Target, the addiction module toxin RelE: MFVLKPTNQFDKDIKLMKKRSAKNINLIKDFLFKLEIDGVSGIDKKHRPHKLVGNYKDNWEAHIKPDLLIIWFEITEEKEIILLRVGTHSDLF

Starting nanobody: QLQLVESGGGLVQAGGSMRLSCAASRNIASYVMGWHRQAPGKQRELVAKINSGSTLYADSVKGRFTISRDNTKNTVYLQMNSLKVEDTAVYYCAADNYFEWVDYWGQGTQVTVSS

Predicted starting complex, target first:
């Protein structure tokens, strides 16, 4: 089981998402619950989790839904997950 | 502010069963609810967690304990079967809101399993 640790930017992303969509907030909560259990190993392949190129070591991205992305970093030996970003493609890129 | 009150603890013989309840002061549908325990001289540890459709159990309690929730009653339950002496602890109800990163805790209920 992992400890989830948000960055300041992740908290800002969540505040923005709260203003836009209660449905997306619930989807993010469900994703985080599963992520807390086993990290990326607990994530259904339909979310297409993958490592980002040229970023921090062990940076992961997944699609919670087609235009709702989440980016995180796993510190496996510490059982920690750093939550980096969440939002639409337009928000993140 | 969310308030949590545990009940149902007490003395039980090994092999017995017990059901804990956690009453919440308001709607819990948006929270990840959980049970933790702290045995004498040990750190508090997770027992079980539940969100809208998924559950998680500590390995030490899998197959013996069941977490459930009734959102219409704002109540979370822990059904404990096949109790062992090592299950003796103070049991705490917890509510986790990831986005505020603040946990809410009950005051705890003592469970004592005698051999």
């Amino acid at each position: 089981m992992f400890v989830l640790k948000p960055t300041n930017q992740f908290d800002k992303d969540i505040k923005l998402m709260k203003k836009r969509s209660a449905k997306n907030i619930n989807l993010i909560k469900d994703f985080l619950f599963k992520l807390e259990i086993d990290g990326v190993s607990g994530i259904d392949k339909k979310h297409r989790p993958h490592k980002l190129v040229g970023n921090y070591k062990d940076n992961w991205e997944a699609h919670i839904k087609p235009d709702l992305l989440i980016i995180w970093f796993e510190i496996t030996e510490e059982k920690e997950i750093i939550l980096l970003r969440v939002g639409t493609h337009s928000d993140l890129f | 502010q969310l308030q949590l009150v545990e009940s149902g603890g007490g003395l039980v013989q090994a092999g017995g069963s017990m059901r804990l309840s956690c009453a919440a002061s308001r709607n819990i549908a948006s929270y990840v609810m959980g049970w933790h325990r702290q045995a004498p001289g040990k750190q508090r540890e997770l027992v079980a967690k539940i969100n809208s459709g998924s559950t998680l159990y500590a390995d030490s309690v899998k197959g013996r304990f069941t977490i459930s929730r009734d959102n219409t009653k704002n109540t979370v339950y822990l059904q404990m079967n096949s109790l062992k002496v090592e299950d003796t602890a103070v049991y705490y109800c917890a509510a986790d809101n990831y986005f505020e990163w603040v946990d809410y805790w009950g005051q705890g209920t003592q469970v004592t399993v005698s051999s």

The site is mostly helical. RelE presents Phe33 among the charged Lys29, Asp30, Lys34 and Glu36, beside a hydrophobic patch around Ile14, Ile25 and Ile28. The nanobody's CDR2 gathers around Phe33, while CDR3 reaches the patch.

None of these binders has been made or assayed; structures and binding effects alike are predictions. Numbering is sequential along each chain, with no antibody scheme. Mutated residues are always the nanobody's, and the partners they touch are RelE's. The parent is the best design so far.

## Trial 1: position 49

Isoleucine goes in place of Lys49, which lies against RelE's Phe33 and forms a salt bridge with Glu36. The modelled interaction gets weaker, and no reliable pose emerges. Isoleucine cannot pair with a carboxylate, which probably explains the loss.

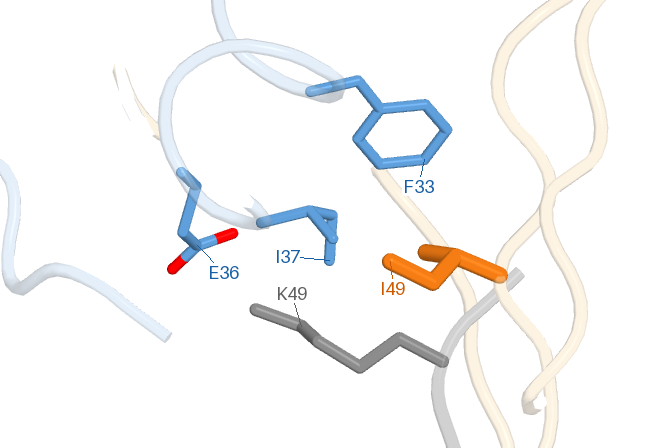
Isoleucine in place of Lys49 near Phe33, Glu36 and Ile37, with the old side chain gray, the new orange and RelE's residues blue. In every panel, a dashed line is a polar contact in that particular model; the discussion ignores those that don't recur across predictions.

## Trial 2: positions 30, 32 and 99

This trial puts threonine in place of Ser30, glutamine in place of Val32 and glutamate in place of Phe99. Ser30 makes a backbone hydrogen bond to Lys29, Val32 touches Phe33, and Phe99 covers the hydrophobic patch. The predicted interaction weakens, leaving the pose uncertain. A charge on that patch is a plausible cause, though no mutation is isolated.

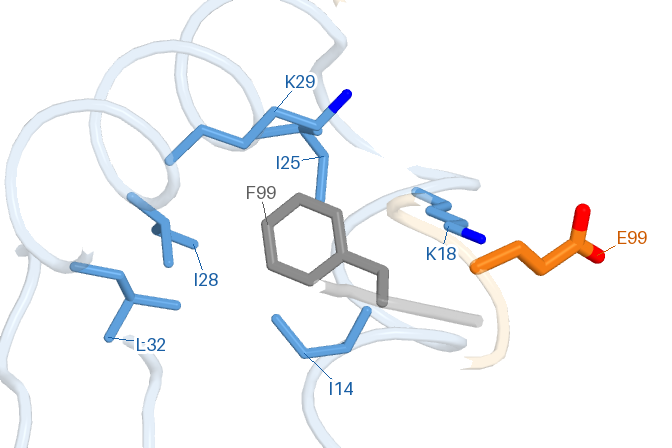
Glutamate in place of Phe99, overlaid on the parent's pose, near RelE's Ile14, Ile25 and Ile28.

## Trial 3: positions 51 and 96

Histidine goes in place of Asn51, which touches Phe33, and glutamine in place of Asp96, which sits near Glu36. The modelled interaction gets stronger, and both are kept. His51 spans Lys29, Asp30 and Phe33, Gln96 has no lasting contact, and the nanobody's Trp101 loses its hydrogen bond to Asp11. Broader packing and relief of charge repulsion may both contribute.

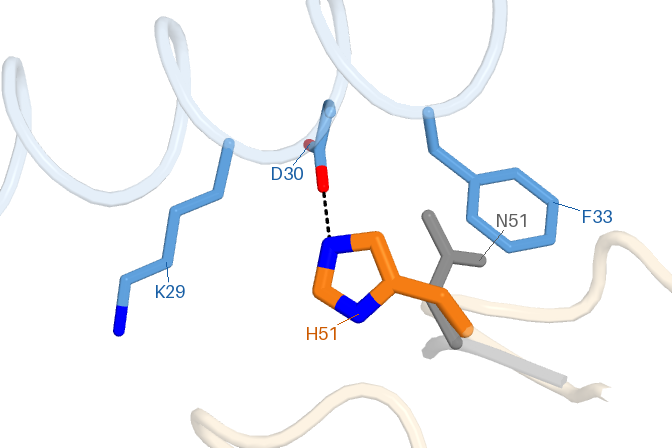
Histidine in place of Asn51, with RelE's Lys29, Asp30 and Phe33.

## Trial 4: position 52

Tyrosine goes in place of Ser52, which only grazes Asp30. The result is a weaker modelled interaction with no dependable pose. Perhaps the ring is too bulky here.

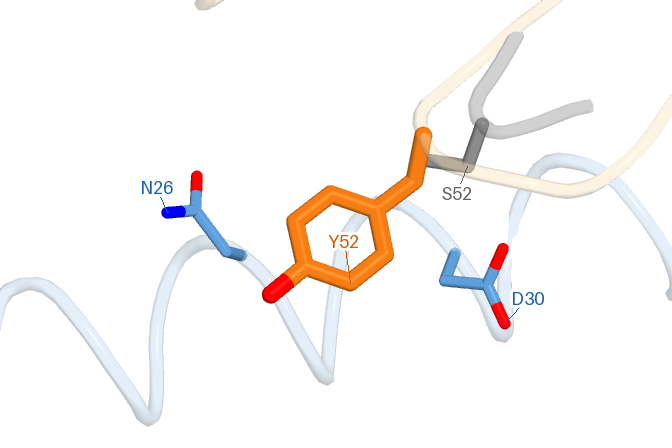
Tyrosine in place of Ser52, with RelE's Asn26 and Asp30.

## Trial 5: position 56

Phenylalanine goes in place of Leu56, which rests on Ile37. Predicted strength is about the same, so the parent stays. The ring adds Met1 and Phe33, and the nanobody's Trp101 regains its bond to Asp11, without evident benefit.

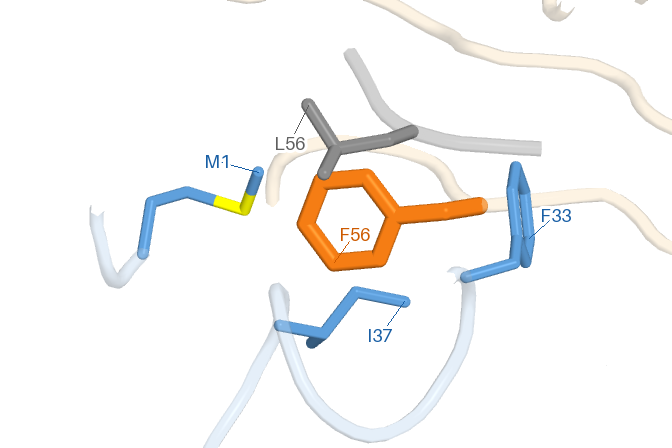
Phenylalanine in place of Leu56, with RelE's Met1, Phe33 and Ile37.

## Trial 6: positions 54 and 98

Alanine goes in place of Ser54, a Phe33 contact, and arginine in place of Tyr98, which touches Leu4, Lys29, Leu32 and Phe33 and hydrogen-bonds to Glu36. The modelled interaction gets much weaker, and the nanobody cannot be placed with confidence. Losing the well-connected tyrosine seems the likelier cause.

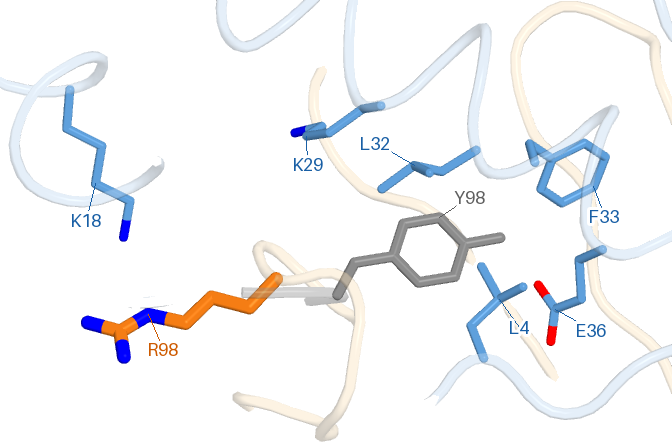
Arginine in place of Tyr98, near RelE's Leu32, Phe33 and Glu36.

## Trial 7: positions 31, 54 and 56

Aspartate goes in place of both Tyr31, which has no stable partner, and Ser54, which touches Phe33, with phenylalanine in place of Leu56, against Ile37. Together they strengthen the modelled interaction and give the new parent.

Asp54 keeps Phe33 and adds a salt bridge to Lys34, Phe56 touches Met1 and Ile37, and Asp31 stays unengaged. The nanobody's Trp101 bonds to Asp11 again. Since Phe56 alone changes little, the salt bridge is the leading explanation.

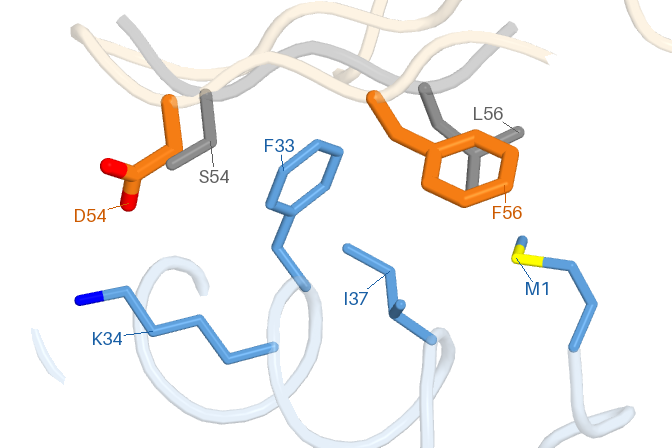
Phenylalanine in place of Leu56 and aspartate in place of Ser54, with RelE's Met1, Phe33, Lys34 and Ile37.

## Trial 8: positions 50 and 52

Leucine goes in place of Ile50, which brushes Phe33, and asparagine in place of Ser52, now hydrogen-bonded to Asp30. The predicted interaction holds steady, and neither is adopted. Both new residues reproduce the old contacts.

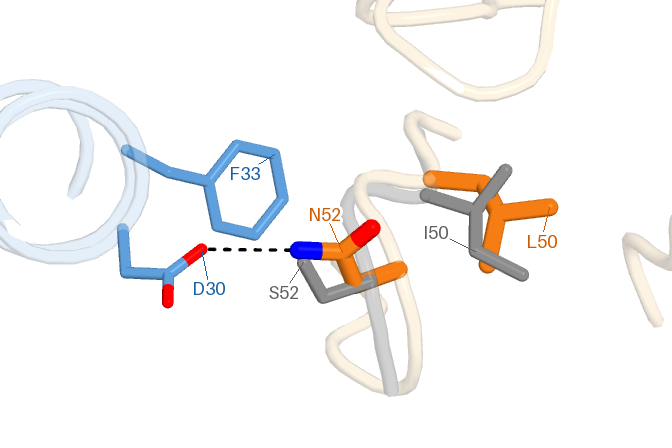
Asparagine in place of Ser52 and leucine in place of Ile50, with RelE's Asp30 and Phe33.

## Trial 9: positions 51, 52 and 98

Arginine goes in place of both His51 and Tyr98, and glycine in place of Ser52. His51 and Ser52 hydrogen-bond to Asp30, and Tyr98 to Glu36 and the Phe33 backbone. The modelled interaction comes out weaker. Arg51 pairs with Asp30 and Arg98 with Glu36, but Gly52 loses its partner and Arg98 misses Leu4 and Phe33. The salt bridges apparently cannot repay those losses.

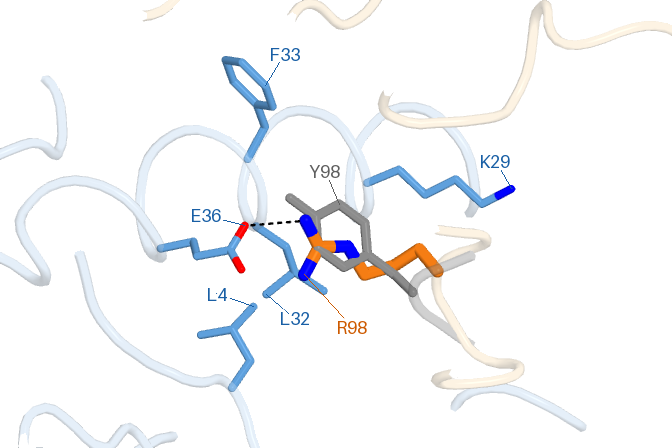
Arginine in place of Tyr98, near RelE's Leu4, Phe33 and Glu36.

## Trial 10: position 97

Isoleucine goes in place of Asn97, a CDR3 residue with no persistent contact to RelE. The modelled interaction gets much stronger, and this becomes the parent. Ile97 has no steady partner either, and neighbouring Tyr98 loses its packing against Leu4 and Phe33, so the contacts do not explain the gain. An effect on loop shape is possible.

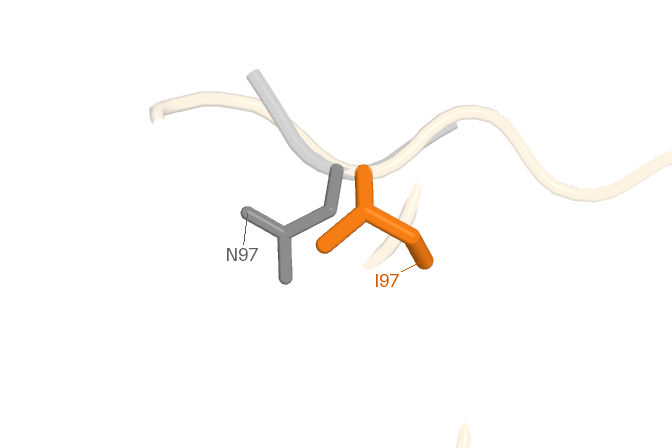
Isoleucine in place of Asn97, with no RelE residue near enough to draw.

## Trial 11: positions 51 and 56

Alanine goes in place of His51, which spans Lys29, Asp30 and Phe33, and tyrosine in place of Phe56, which touches Met1 and Ile37. The pair weakens the predicted interaction. Tyr56 keeps both partners while Ala51 retains only Phe33, pointing to the missing histidine.

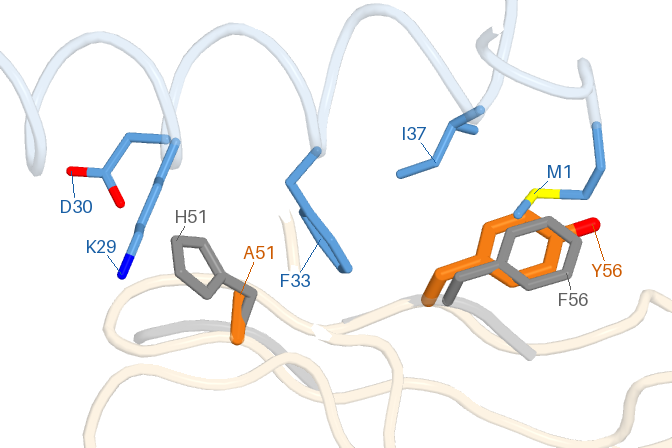
Alanine in place of His51 and tyrosine in place of Phe56, near RelE's Met1, Asp30, Phe33 and Ile37.

## Trial 12: positions 54 and 99

Glutamine goes in place of Asp54, the partner of Lys34, and valine in place of Phe99, which covers the hydrophobic patch plus Phe10, Lys18, Lys29 and Leu32. Modelled strength falls. Gln54 touches Lys34 without a salt bridge, and Val99 reaches only Ile14, Lys18 and Lys29. Either loss could be responsible, despite added packing elsewhere in CDR3.

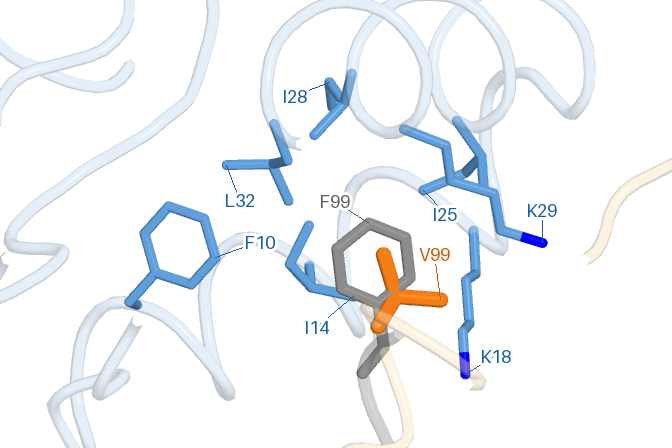
Valine in place of Phe99, near RelE's Phe10, Ile14, Ile25 and Ile28.

## Trial 13: positions 56 and 99

Histidine goes in place of Phe56, against Met1 and Ile37, and leucine in place of Phe99, on the patch. The modelled interaction is essentially unchanged, and the parent stays. His56 keeps Ile37, Leu99 keeps Ile14, Ile25 and Lys29, and the nanobody's Tyr98 trades a hydrogen bond for packing. A smaller hydrophobe at 99 seems adequate here.

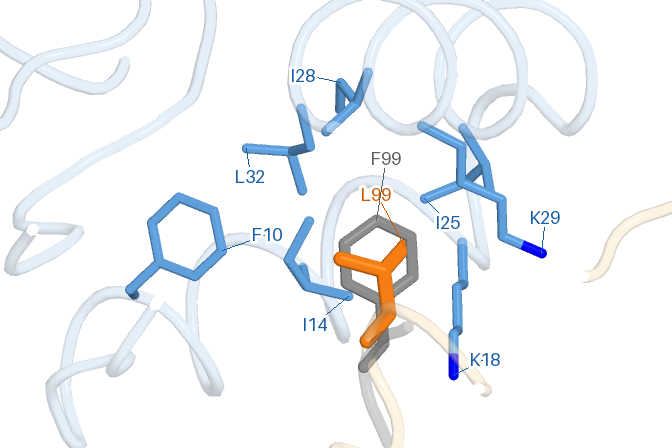
Leucine in place of Phe99, near RelE's Ile14, Ile25 and Lys29.

## Trial 14: positions 51, 96 and 98

Arginine goes in place of both His51 and Tyr98, and aspartate in place of Gln96. His51 hydrogen-bonds to Asp30, and the other two to Glu36. A weaker modelled interaction follows. Both arginines form salt bridges, but Arg98 loses Leu32 and the Phe33 backbone, Asp96 brings like charge beside Glu36, and the nanobody's Ser52 loses its bond to Asp30. Any of these may contribute.

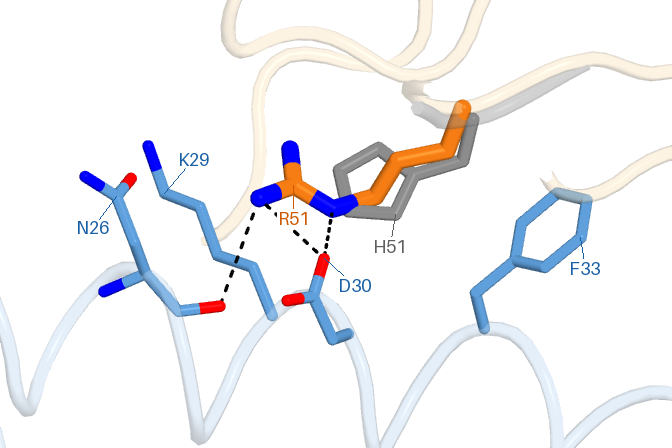
Arginine in place of His51, with RelE's Asn26, Lys29, Asp30 and Phe33.

## Trial 15: position 51

Asparagine returns in place of His51, which lies against Lys29, Asp30 and Phe33. The predicted interaction gets weaker. Asn51 still touches Phe33 and hydrogen-bonds to Asp30, but packs less widely, and its CDR2 neighbours lose contacts with Met1 and Asp30. Histidine's ring probably helps seat the loop.

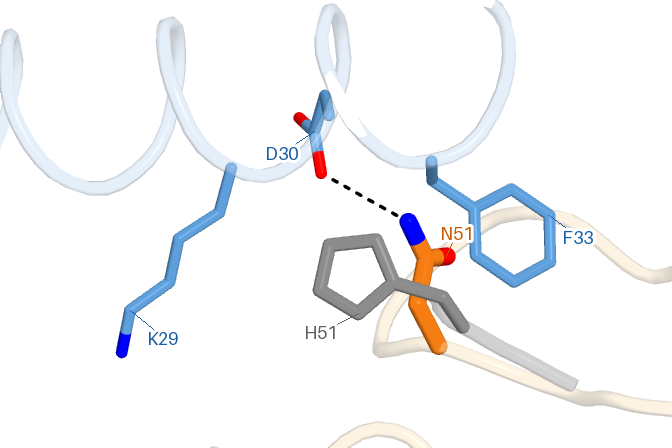
Asparagine in place of His51, with RelE's Lys29, Asp30 and Phe33.

## Trial 16: position 54

Tryptophan goes in place of Asp54, which touches Phe33 and pairs with Lys34. This weakens the modelled interaction. The indole touches both partners but cannot make the salt bridge, suggesting that charge matters more here than bulk.

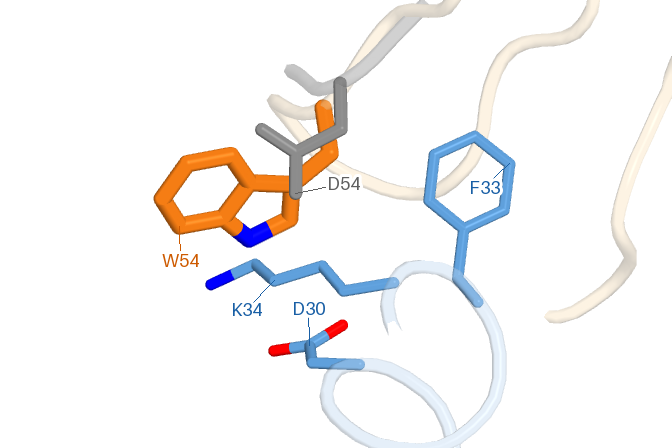
Tryptophan in place of Asp54, with RelE's Asp30, Phe33 and Lys34.

## Trial 17: positions 32 and 52

Methionine goes in place of Val32, against Phe33, and asparagine in place of Ser52, bonded to Asp30. The modelled interaction loses strength. Both contacts survive, so they offer no explanation. Since Asn52 is tolerated in trial 8, suspicion falls on the longer methionine.

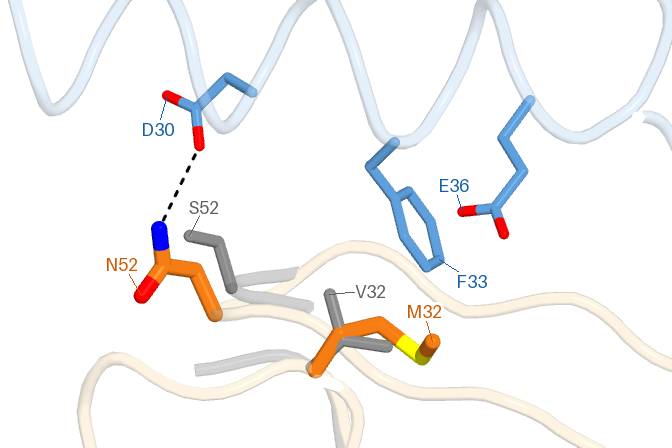
Methionine in place of Val32 and asparagine in place of Ser52, with RelE's Asp30, Phe33 and Glu36.

## Trial 18: positions 51 and 98

Lysine goes in place of His51 and arginine in place of Tyr98, exchanging the rings that hydrogen-bond to Asp30 and Glu36. The predicted interaction gets far weaker. Both acids gain salt bridges, but Arg98 loses Leu32 and the Phe33 backbone, and the nanobody's Trp101 leaves Leu4. Flexible cations appear to be poor substitutes for these rings.

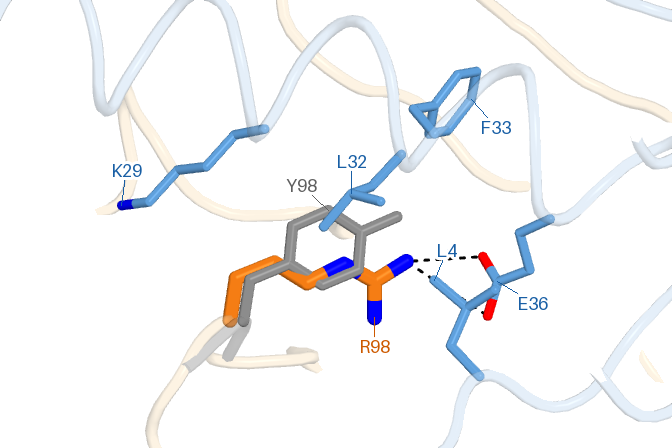
Arginine in place of Tyr98, near RelE's Lys29, Leu32 and Glu36.

## Trial 19: position 98

Tryptophan goes in place of Tyr98, which touches Lys29 and Leu32 and bonds to Glu36 and the Phe33 backbone. The modelled interaction weakens. Trp98 lies against Lys29, Leu32 and Phe33 but makes neither hydrogen bond, so tyrosine's hydroxyl probably matters.

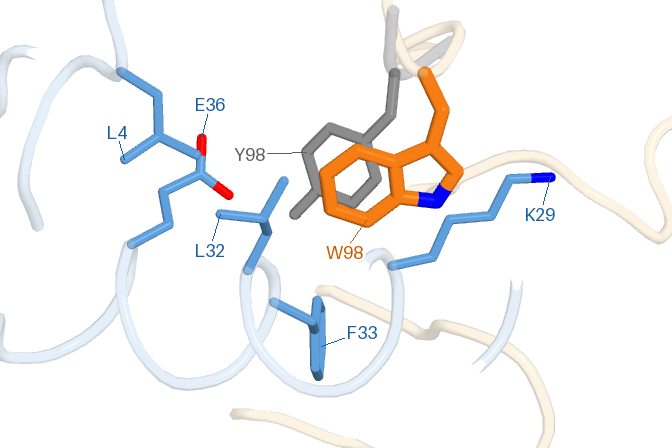
Tryptophan in place of Tyr98, near RelE's Leu32, Phe33 and Glu36.

## What RelE wants from a binder

The best design comes from trial 10, with a confident pose and a far stronger predicted interaction than the start. It carries Asp31, His51, Asp54, Phe56, Gln96 and Ile97.

Final nanobody: QLQLVESGGGLVQAGGSMRLSCAASRNIASDVMGWHRQAPGKQRELVAKIHSGDTFYADSVKGRFTISRDNTKNTVYLQMNSLKVEDTAVYYCAAQIYFEWVDYWGQGTQVTVSS

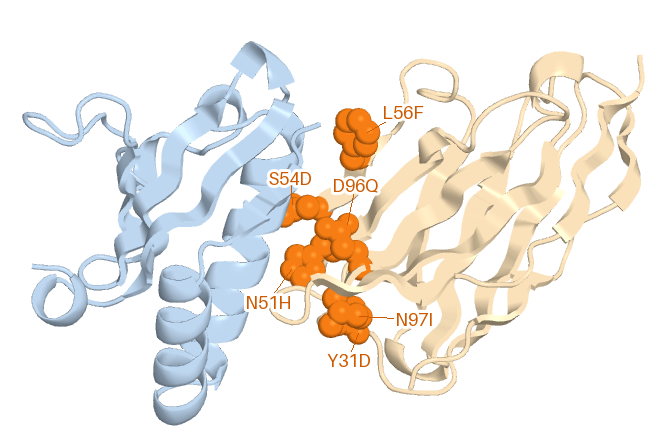
The final complex, with RelE pale blue, the nanobody pale orange and mutated side chains as orange spheres.

The predictions favor a CDR2 that surrounds RelE's Phe33 while answering the nearby charges: lysine at 49 for Glu36, histidine at 51 and a small polar residue at 52 for Asp30, and aspartate at 54 for Lys34. Position 56 looks more permissive.

In CDR3 they favor tyrosine at 98, for packing and hydrogen bonds, and a hydrophobe such as phenylalanine or leucine at 99. Isoleucine at 97 is strongly preferred for reasons the contacts leave open, and a neutral residue probably suits 96. The nanobody's Trp101 covers RelE's Leu4, Pro6, Phe10 and Leu83, but is never varied.

The predictions argue against removing Lys49, placing large rings at 52 or 54, and trading the rings at 51 and 98 for salt bridges. Less certainly, they also disfavor a longer side chain at 32 and acids at 96 or 99.